# Side-chain changes in a minibinder against a Bacillus LysR-type protein

The target is an HTH lysR-type domain-containing protein from Bacillus, possibly a single domain of it: MYYDALKTFVTVVEEKNFTKAAQKLRISQPSVSLHIKNLEQEFQTVLLNRSPKQLTVTPTGDMLYHRSKQIIRLYEQAKQDIYEHHHLARGKLTIGASFTIGEYVLPQILAEFHQLYPHVDIEVVIDNTEAIARHVRLFHVDIGLIEGQTNDKELSVETFLEDELYIVAPLDHPFAKKKRCHH

The starting design is a minibinder of 68 residues: MRNFLYRLEEVRDAVLVTVLLADGRGYVSIFDDRERAERYGRRLAEVPVEDLAELRRAARRLRREARR

The two are predicted to dock like this:
């Protein structure tokens, strides 16, 4: 597929050296040359000029370079989206937070969690404490951060920050069966 | 009826976008890029929604679009 050839071409342009590009891509220099030749045949143009002293990019080569970077970015985004669908569909985290927690506590916690687990898609809903507990029980959010205790026996409750803030989850939720993800 | 307020907060390397309904219920999203976060927040704040479920649905759609 020409995708690998586009990646090779971009690397050659950026390294300005076929041998360095081959090393970075972990393929042979003849393979790099073949990828470029295949692209030049596909587009019916010369993309690179080789001289004994330097490698230069033709005008059509520069056009392809810029478009190739866009294609590569979109392709990698598609791979990430598909990966997230299959793996991070289980790594998606919906948090419910009470008004006070959402205003004062949550921003730092979310930033720290995001740094630790950058592939987990986090979303937060802000509502009152009783609504958050209900959202957790009904599986509308994965966990709730509330102030004050709940006596709902269908929820797993753990203290959080100075014993006045609580994490709540359904008893059979994966997070209820795993260790807490906070300090 | 309608989103009341949106707010951007930069915390560490993250940009948090908060959108609140008139009654204080809301939705928070996380971005790595301020420009995308701002575009998302402006678009979401303009979507007419009546309750939290509608807000969540609109936010999920616009968040995916902003992260492309």
């Amino acid at each position: 597929m020409y995708y690998d050839a586009l990646k090779t071409f971009v690397t050659v342009v950026e390294e300005k050296n076929f041998t360095k590009a081959a090393q970075k891509l972990r393929i042979s220099q003849p393979s790099v040359s073949l990828h470029i030749k295949n692209l030049e045949q596909e587009f019916q143009t010369v993309l690179l000029n080789r001289s004994p002293k330097q490698l230069t990019v033709t005008p059509t080569g520069d056009m392809l370079y810029h478009r190739s970077k866009q294609i590569i970015r979109l392709y990698e985004q598609a791979k990430q989206d598909i990966y997230e669908h299959h793996h991070l569909a289980r790594g998606k985290l919906t948090i419910g937070a009470s008004f006070t927690i959402g205003e004062y506590v949550l921003p730092q916690i979310l930033a720290e969690f995001h740094q630790l687990y950058p592939h987990v898609d986090i979303e937060v809903v802000i509502d009152n404490t009783e609504a958050i507990a209900r959202h957790v029980r009904l599986f509308h959010v994965d966990i709730g951060l509330i102030e004050g205790q709940t006596n709902d026996k269908e929820l797993s409750v753990e203290t959080f920050l100075e014993d006045e803030l609580y994490i709540v989850a359904p008893l059979d939720h994966p997070f209820a069966k795993k260790k807490r993800c906070h300090h | 009826m309608r989103n009341f307020l949106y707010r951007l907060e930069e915390v560490r390397d993250a940009v948090l976008v908060t959108v609140l309904l008139a009654d204080g219920r809301g939705y928070v999203s996380i971005f790595d890029d301020r420009e995308r976060a701002e575009r998302y927040g402006r678009r979401l704040a303009e979507v007419p929604v009546e309750d939290l479920a509608e807000l969540r649905r609109a936010a999920r759609r616009l968040r995916r679009e902003a992260r492309r």

The site on the target combines a strand running from D121 to I126 with a helical face that includes P107, L110, A111 and H114. The binder's third strand pairs with the target strand, its first two strands meet the helical face, and its second helix presents arginines to the target's acidic D121 and E123. All structures and binding effects described here are computed rather than measured. Each step applies one or more mutations to the incumbent, the best design up to that point.

## 1. R67->K

Predicted binding after R67->K is about unchanged. In the binder's second helix, lysine takes over the salt bridge that arginine makes with target D121, as its positive charge allows, while binder Y27 loses contact with target V125. The starting design remains the incumbent.

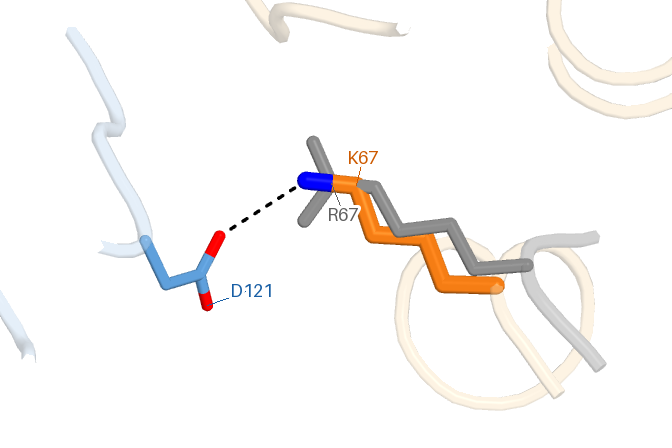
R67->K beside target D121, with the old side chain in gray, the new one in orange and target residues in blue. Dashes in these pictures mark polar contacts in a single prediction; the description keeps to bonds found in a majority of the models.

## 2. G24->D

The G24->D variant's predicted affinity stays roughly level with the incumbent's. This third-strand glycine only grazes target F99 and I126, whereas aspartate rests against F99. A carboxylate is a poor partner for a nonpolar ring, which may be why the added contact brings no gain. The mutation is not kept.

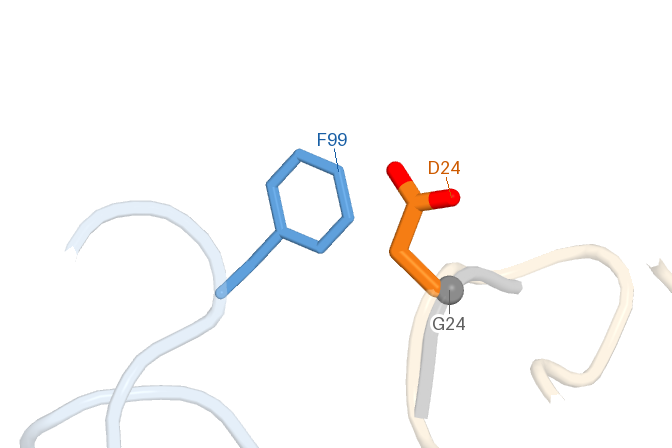
G24->D and target F99.

## 3. L16->F/D32->R/R63->T

On this prediction, L16->F/D32->R/R63->T would weaken binding. In the second strand, phenylalanine extends leucine's contacts with target P107 and L110 to A111. The loop arginine gives up aspartate's hydrogen bond to target H114, instead lying against it and bonding to the backbone of P118. Threonine abandons the second helix's salt bridges from position 63 to target D121 and E123, and binder I30 loses H114. These losses may outweigh the gains, although no mutation is isolated. All are discarded.

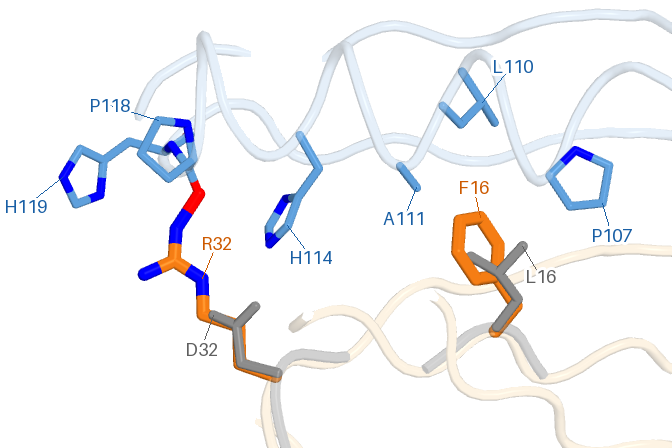
L16->F and D32->R with target P107, L110, A111, H114, P118 and H119.

## 4. R60->A

Binding after R60->A is predicted to fall. Arginine reaches from the second helix to form a salt bridge with target E123, while alanine makes no lasting contact. The likely cost is leaving this charged patch with no polar partner at position 60. R60 stays.

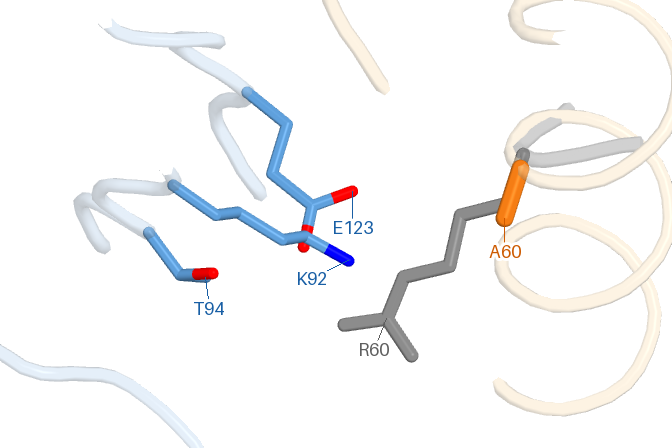
R60->A near target K92, T94 and E123.

## 5. T18->P/D32->A/R60->Y

The T18->P/D32->A/R60->Y variant's predicted affinity sinks far below the incumbent's. The complex cannot be modelled reliably, so its contacts are unknown. Previously, T18 brushed target I126, D32 hydrogen-bonded to H114 and R60 paired with E123. Proline lacks an amide hydrogen and may disrupt the second strand, but the other mutations could also contribute. None is retained.

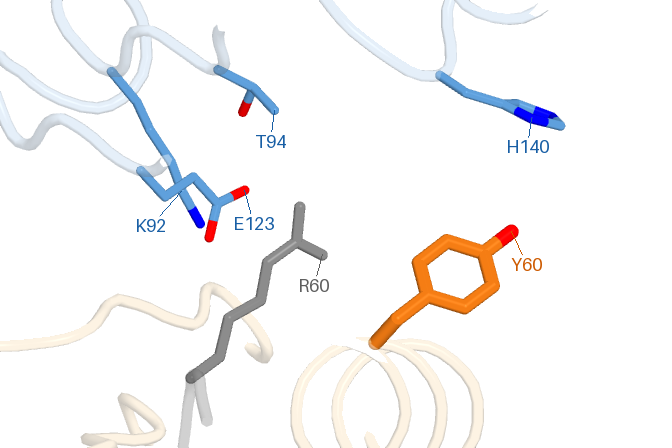
R60->Y, with the variant laid onto the earlier design's pose, near target K92, T94, E123 and H140.

## 6. F4->T/L21->F/V28->I

On this prediction, F4->T/L21->F/V28->I would strengthen binding. Neither loop position 4 nor second-strand position 21 engages the target, before or after. In the third strand, isoleucine preserves valine's backbone hydrogen bond to target V124 and its contacts with V124 and I126, and also reaches L110. Better filling of this hydrophobic space is a plausible cause, though indirect effects of the other mutations cannot be excluded. The variant becomes the incumbent, carrying all three forward.

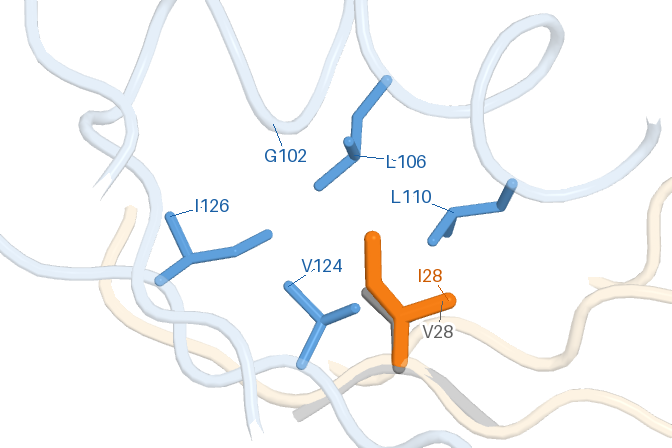
V28->I among target G102, L106, L110, V124 and I126.

## 7. F31->V

Modelled binding after F31->V is reduced. This third-strand phenylalanine has only marginal contact with target H114, and valine has none. Direct contacts explain little here, but binder A14 also loses target A111, suggesting that the ring helps support the binding surface. F31 is retained.

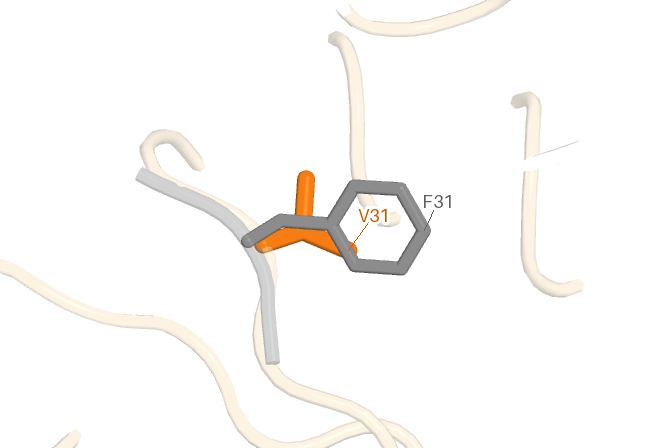
F31->V, with no target residue close enough to be drawn.

## 8. A14->S

The A14->S variant is expected to bind about as well as the incumbent. Serine sits against target A111 from the second strand just as alanine does, so either small side chain appears to fit. The incumbent keeps alanine.

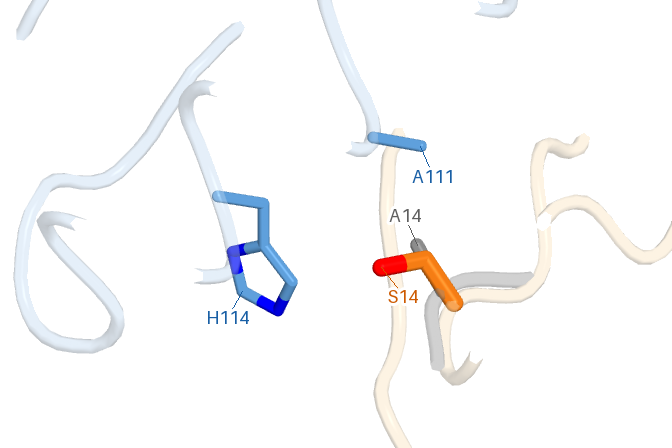
A14->S beside target A111 and H114.

## 9. R12->T/Y27->Q/D32->N

On this prediction, R12->T/Y27->Q/D32->N would make binding much weaker. Loop residue R12 lies along target A111, E112 and Q115, with a salt bridge to E112 and a hydrogen bond to Q115; threonine merely skims Q108 and A111. Glutamine keeps Y27's hydrogen bond to target E123 but not its packing against E123 and V125, and binder L52 and R56 also lose V125. N32 gains a hydrogen bond to target H114. This and other new contacts apparently cannot offset the losses around E112 and V125, and the set is rejected.

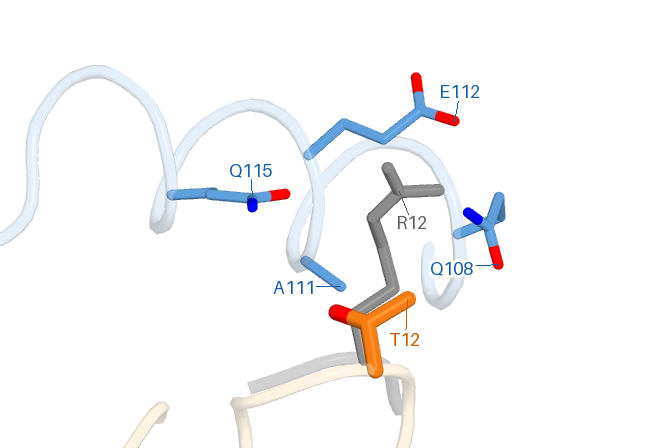
R12->T with target Q108, A111, E112 and Q115.

## 10. R60->N

Predicted binding after R60->N is essentially unchanged. Asparagine trades the salt bridge with target E123 for a hydrogen bond to target K92. Read alongside the alanine result, this suggests that position 60 benefits from a polar contact but need not be charged. The incumbent stands.

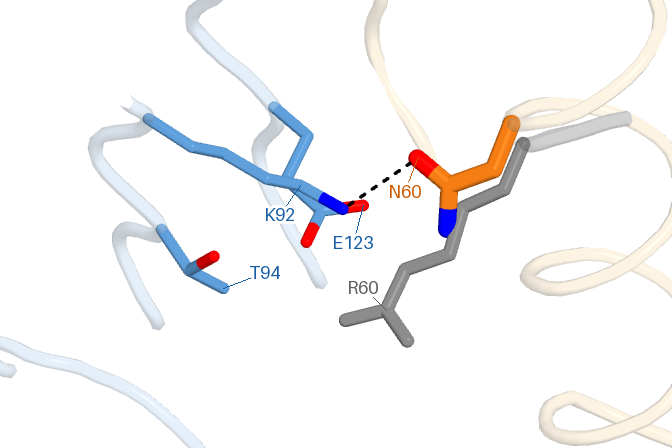
R60->N near target K92, T94 and E123.

## 11. R67->Y

The R67->Y variant's computed affinity stays close to the incumbent's. Tyrosine loses the salt bridge to target D121 without replacing it, and binder R63 loses its bridge to target E123. The charge pair at the end of the helix therefore seems dispensable, perhaps because water competes for it. The mutation is not adopted.

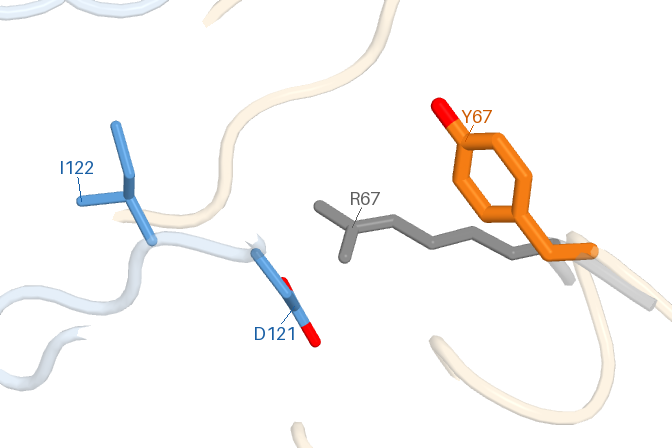
R67->Y beside target D121 and I122.

## 12. D13->E/L52->Q/R67->H

On this prediction, D13->E/L52->Q/R67->H would weaken binding. The longer loop glutamate misses D13's hydrogen bond to target Q115. In the second helix, glutamine gives up L52's contacts with target V125 and D127, and histidine only grazes D121. Binder Y27 also loses target E123 and R56 loses V125, despite some gains elsewhere. Since position 67 tolerates other changes, the first two mutations are likelier causes. The incumbent is unchanged.

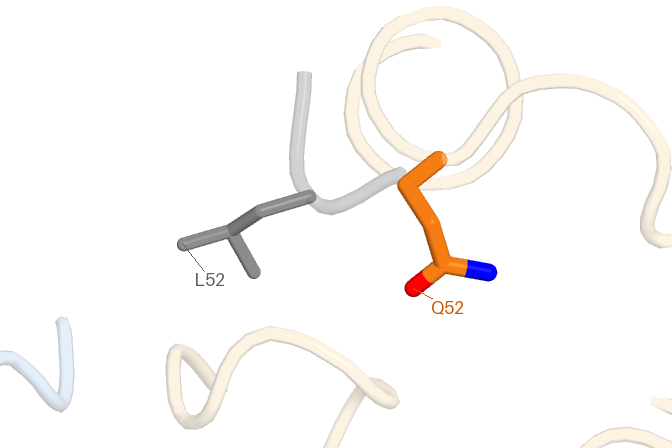
L52->Q, with the old binder laid onto the new pose and no target residue close enough to be drawn.

## 13. Y27->L

Binding after Y27->L is predicted to improve. Leucine forfeits tyrosine's hydrogen bond to target E123 but still lies against E123 and V125. Binder I28 now reaches target G102, while L52 loses D127. Nonpolar packing thus appears to matter more here than the hydrogen bond, and leucine may let the paired strands fit together better. This variant becomes the incumbent.

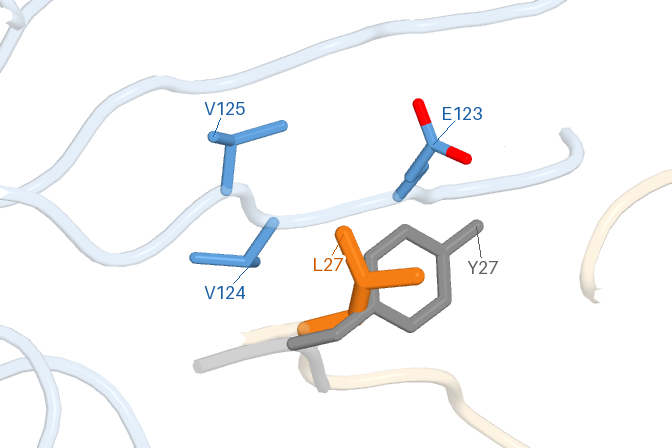
Y27->L against target E123, V124 and V125.

## 14. R12->P/L16->T/S29->G

The R12->P/L16->T/S29->G variant's predicted affinity drops far below the incumbent's. Proline removes R12's salt bridge to target E112 and hydrogen bond to Q115, and neighbouring V11 loses target Q108. T16 still meets target P107, while G29 loses serine's slight contact with I122 and may loosen the third strand. Replacing R12 again accompanies a large loss, though never on its own. The mutations are discarded.

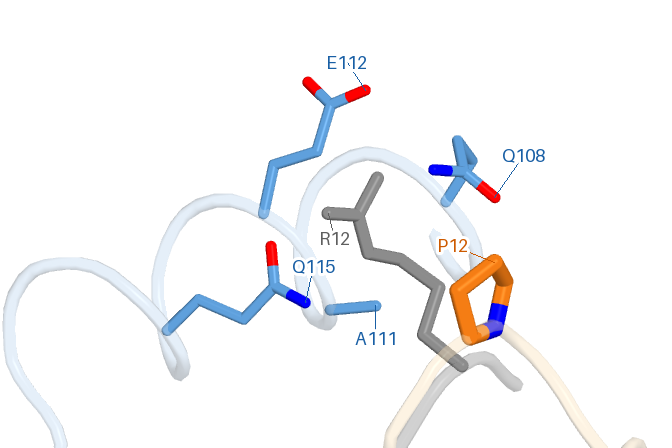
R12->P with target Q108, A111, E112 and Q115.

## 15. G26->N

On this prediction, G26->N would make binding much weaker. Asparagine keeps the third strand's backbone hydrogen bond to target I126 and adds side-chain contact with it. However, binder D13, I28 and L52 lose target Q115, G102 and V125, respectively. Such scattered losses suggest that the added bulk shifts the binder, whereas glycine allows a close approach. G26 stays.

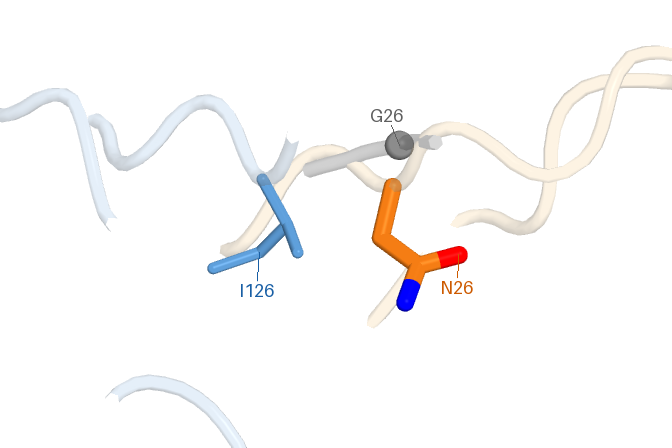
G26->N against target I126.

## 16. A14->M/L16->M/I30->E

Predicted binding after A14->M/L16->M/I30->E is greatly reduced. Both second-strand methionines reach target L110, and M14 also meets H114. Third-strand I30 lies against target L110, H114 and I122; glutamate keeps I122 and hydrogen-bonds to H114, but loses L110 and approaches the like-charged D121. Binder residues 11 to 13 also lose contacts. An acid in this largely nonpolar site is a plausible cause, as is crowding by the methionines. None is carried forward.

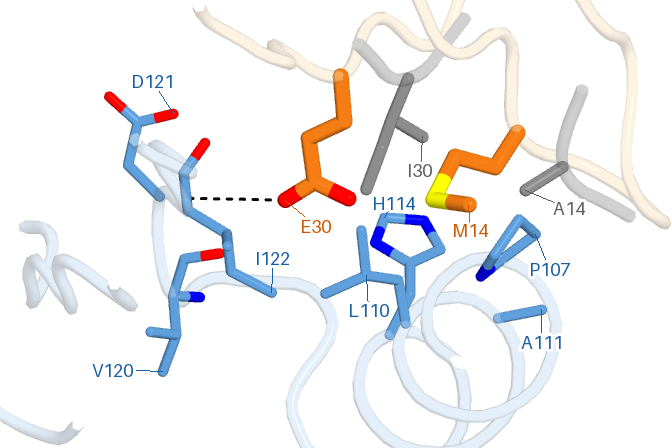
I30->E and A14->M with target P107, L110, A111, H114, V120, D121 and I122.

## 17. R25->Y/D32->L/R63->F

The R25->Y/D32->L/R63->F variant's modelled affinity falls well below the incumbent's, by a large margin. Third-strand Y25 contacts target D127, as arginine does, but leucine loses D32's hydrogen bond to target H114. F63 rests against target D121 without R63's salt bridges to D121 and E123. Hydrophobic side chains probably suit these polar partners poorly, though their separate effects are unresolved. The incumbent holds.

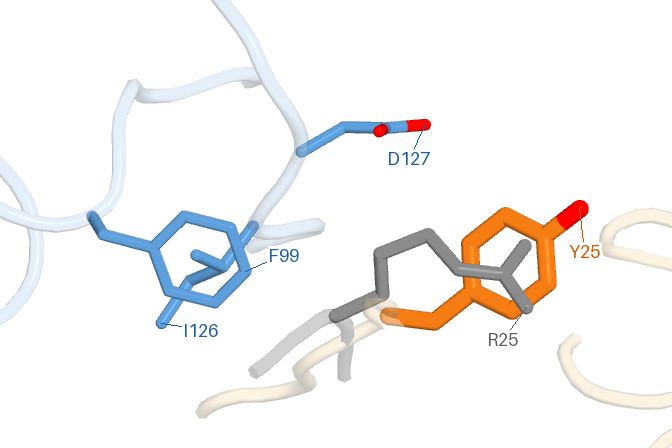
R25->Y near target F99, I126 and D127.

## 18. L27->A

On this prediction, L27->A would weaken binding. Alanine loses leucine's packing against target E123 and V125, only brushing V124 and I126, and binder R63 loses its salt bridge to E123. The advantage of leucine over tyrosine therefore seems to come from fit rather than smallness alone. L27 is retained.

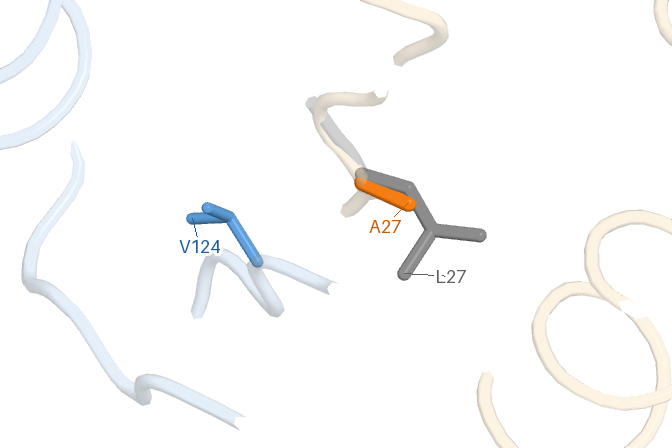
L27->A near target V124, with the old binder laid onto the new pose.

## The final design and what the target favors

The best design comes from step 13 and carries F4->T/L21->F/Y27->L/V28->I. It is predicted to bind far better than the starting design, and its interface is modelled with confidence.

Its sequence is: MRNTLYRLEEVRDAVLVTVLFADGRGLISIFDDRERAERYGRRLAEVPVEDLAELRRAARRLRREARR

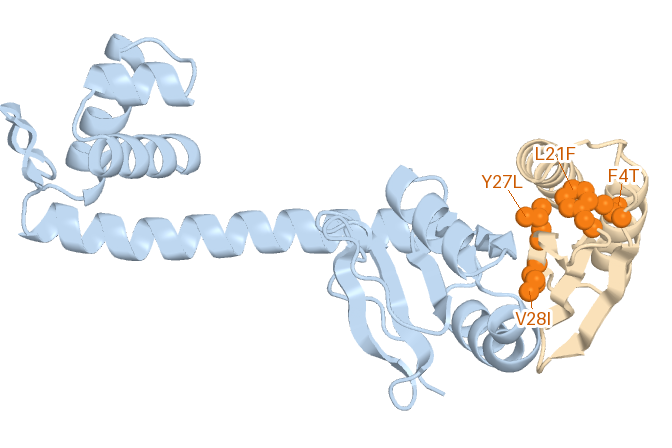
The final complex, with the target in pale blue, the binder in pale orange and side chains that differ from the start as orange spheres.

The predictions favor an interface built on strand pairing, with backbone hydrogen bonds from binder positions 26 and 28 to target I126 and V124. Position 26 is best left as glycine, and position 27 prefers leucine to tyrosine or alanine over target E123 and V125. Branched hydrophobic residues appear to suit positions 28, 30 and 52, although these were changed only in combinations. F31 is worth keeping despite its minimal direct contact.

Around this core, the predictions favor a polar residue at position 60 that can reach target E123 or K92. With less certainty, they support R12 facing target E112 and Q115, R63 facing D121 and E123, and a hydrogen-bonding residue at position 32 facing H114. Position 14 accepts alanine or serine, and positions 24 and 67 tolerate the single changes tried. The changes to avoid are added bulk at 26, truncation to alanine at 27 or 60 and, more tentatively, proline at 12 or 18, an acid at 30, and hydrophobic replacements for the residues that serve the target's polar rim.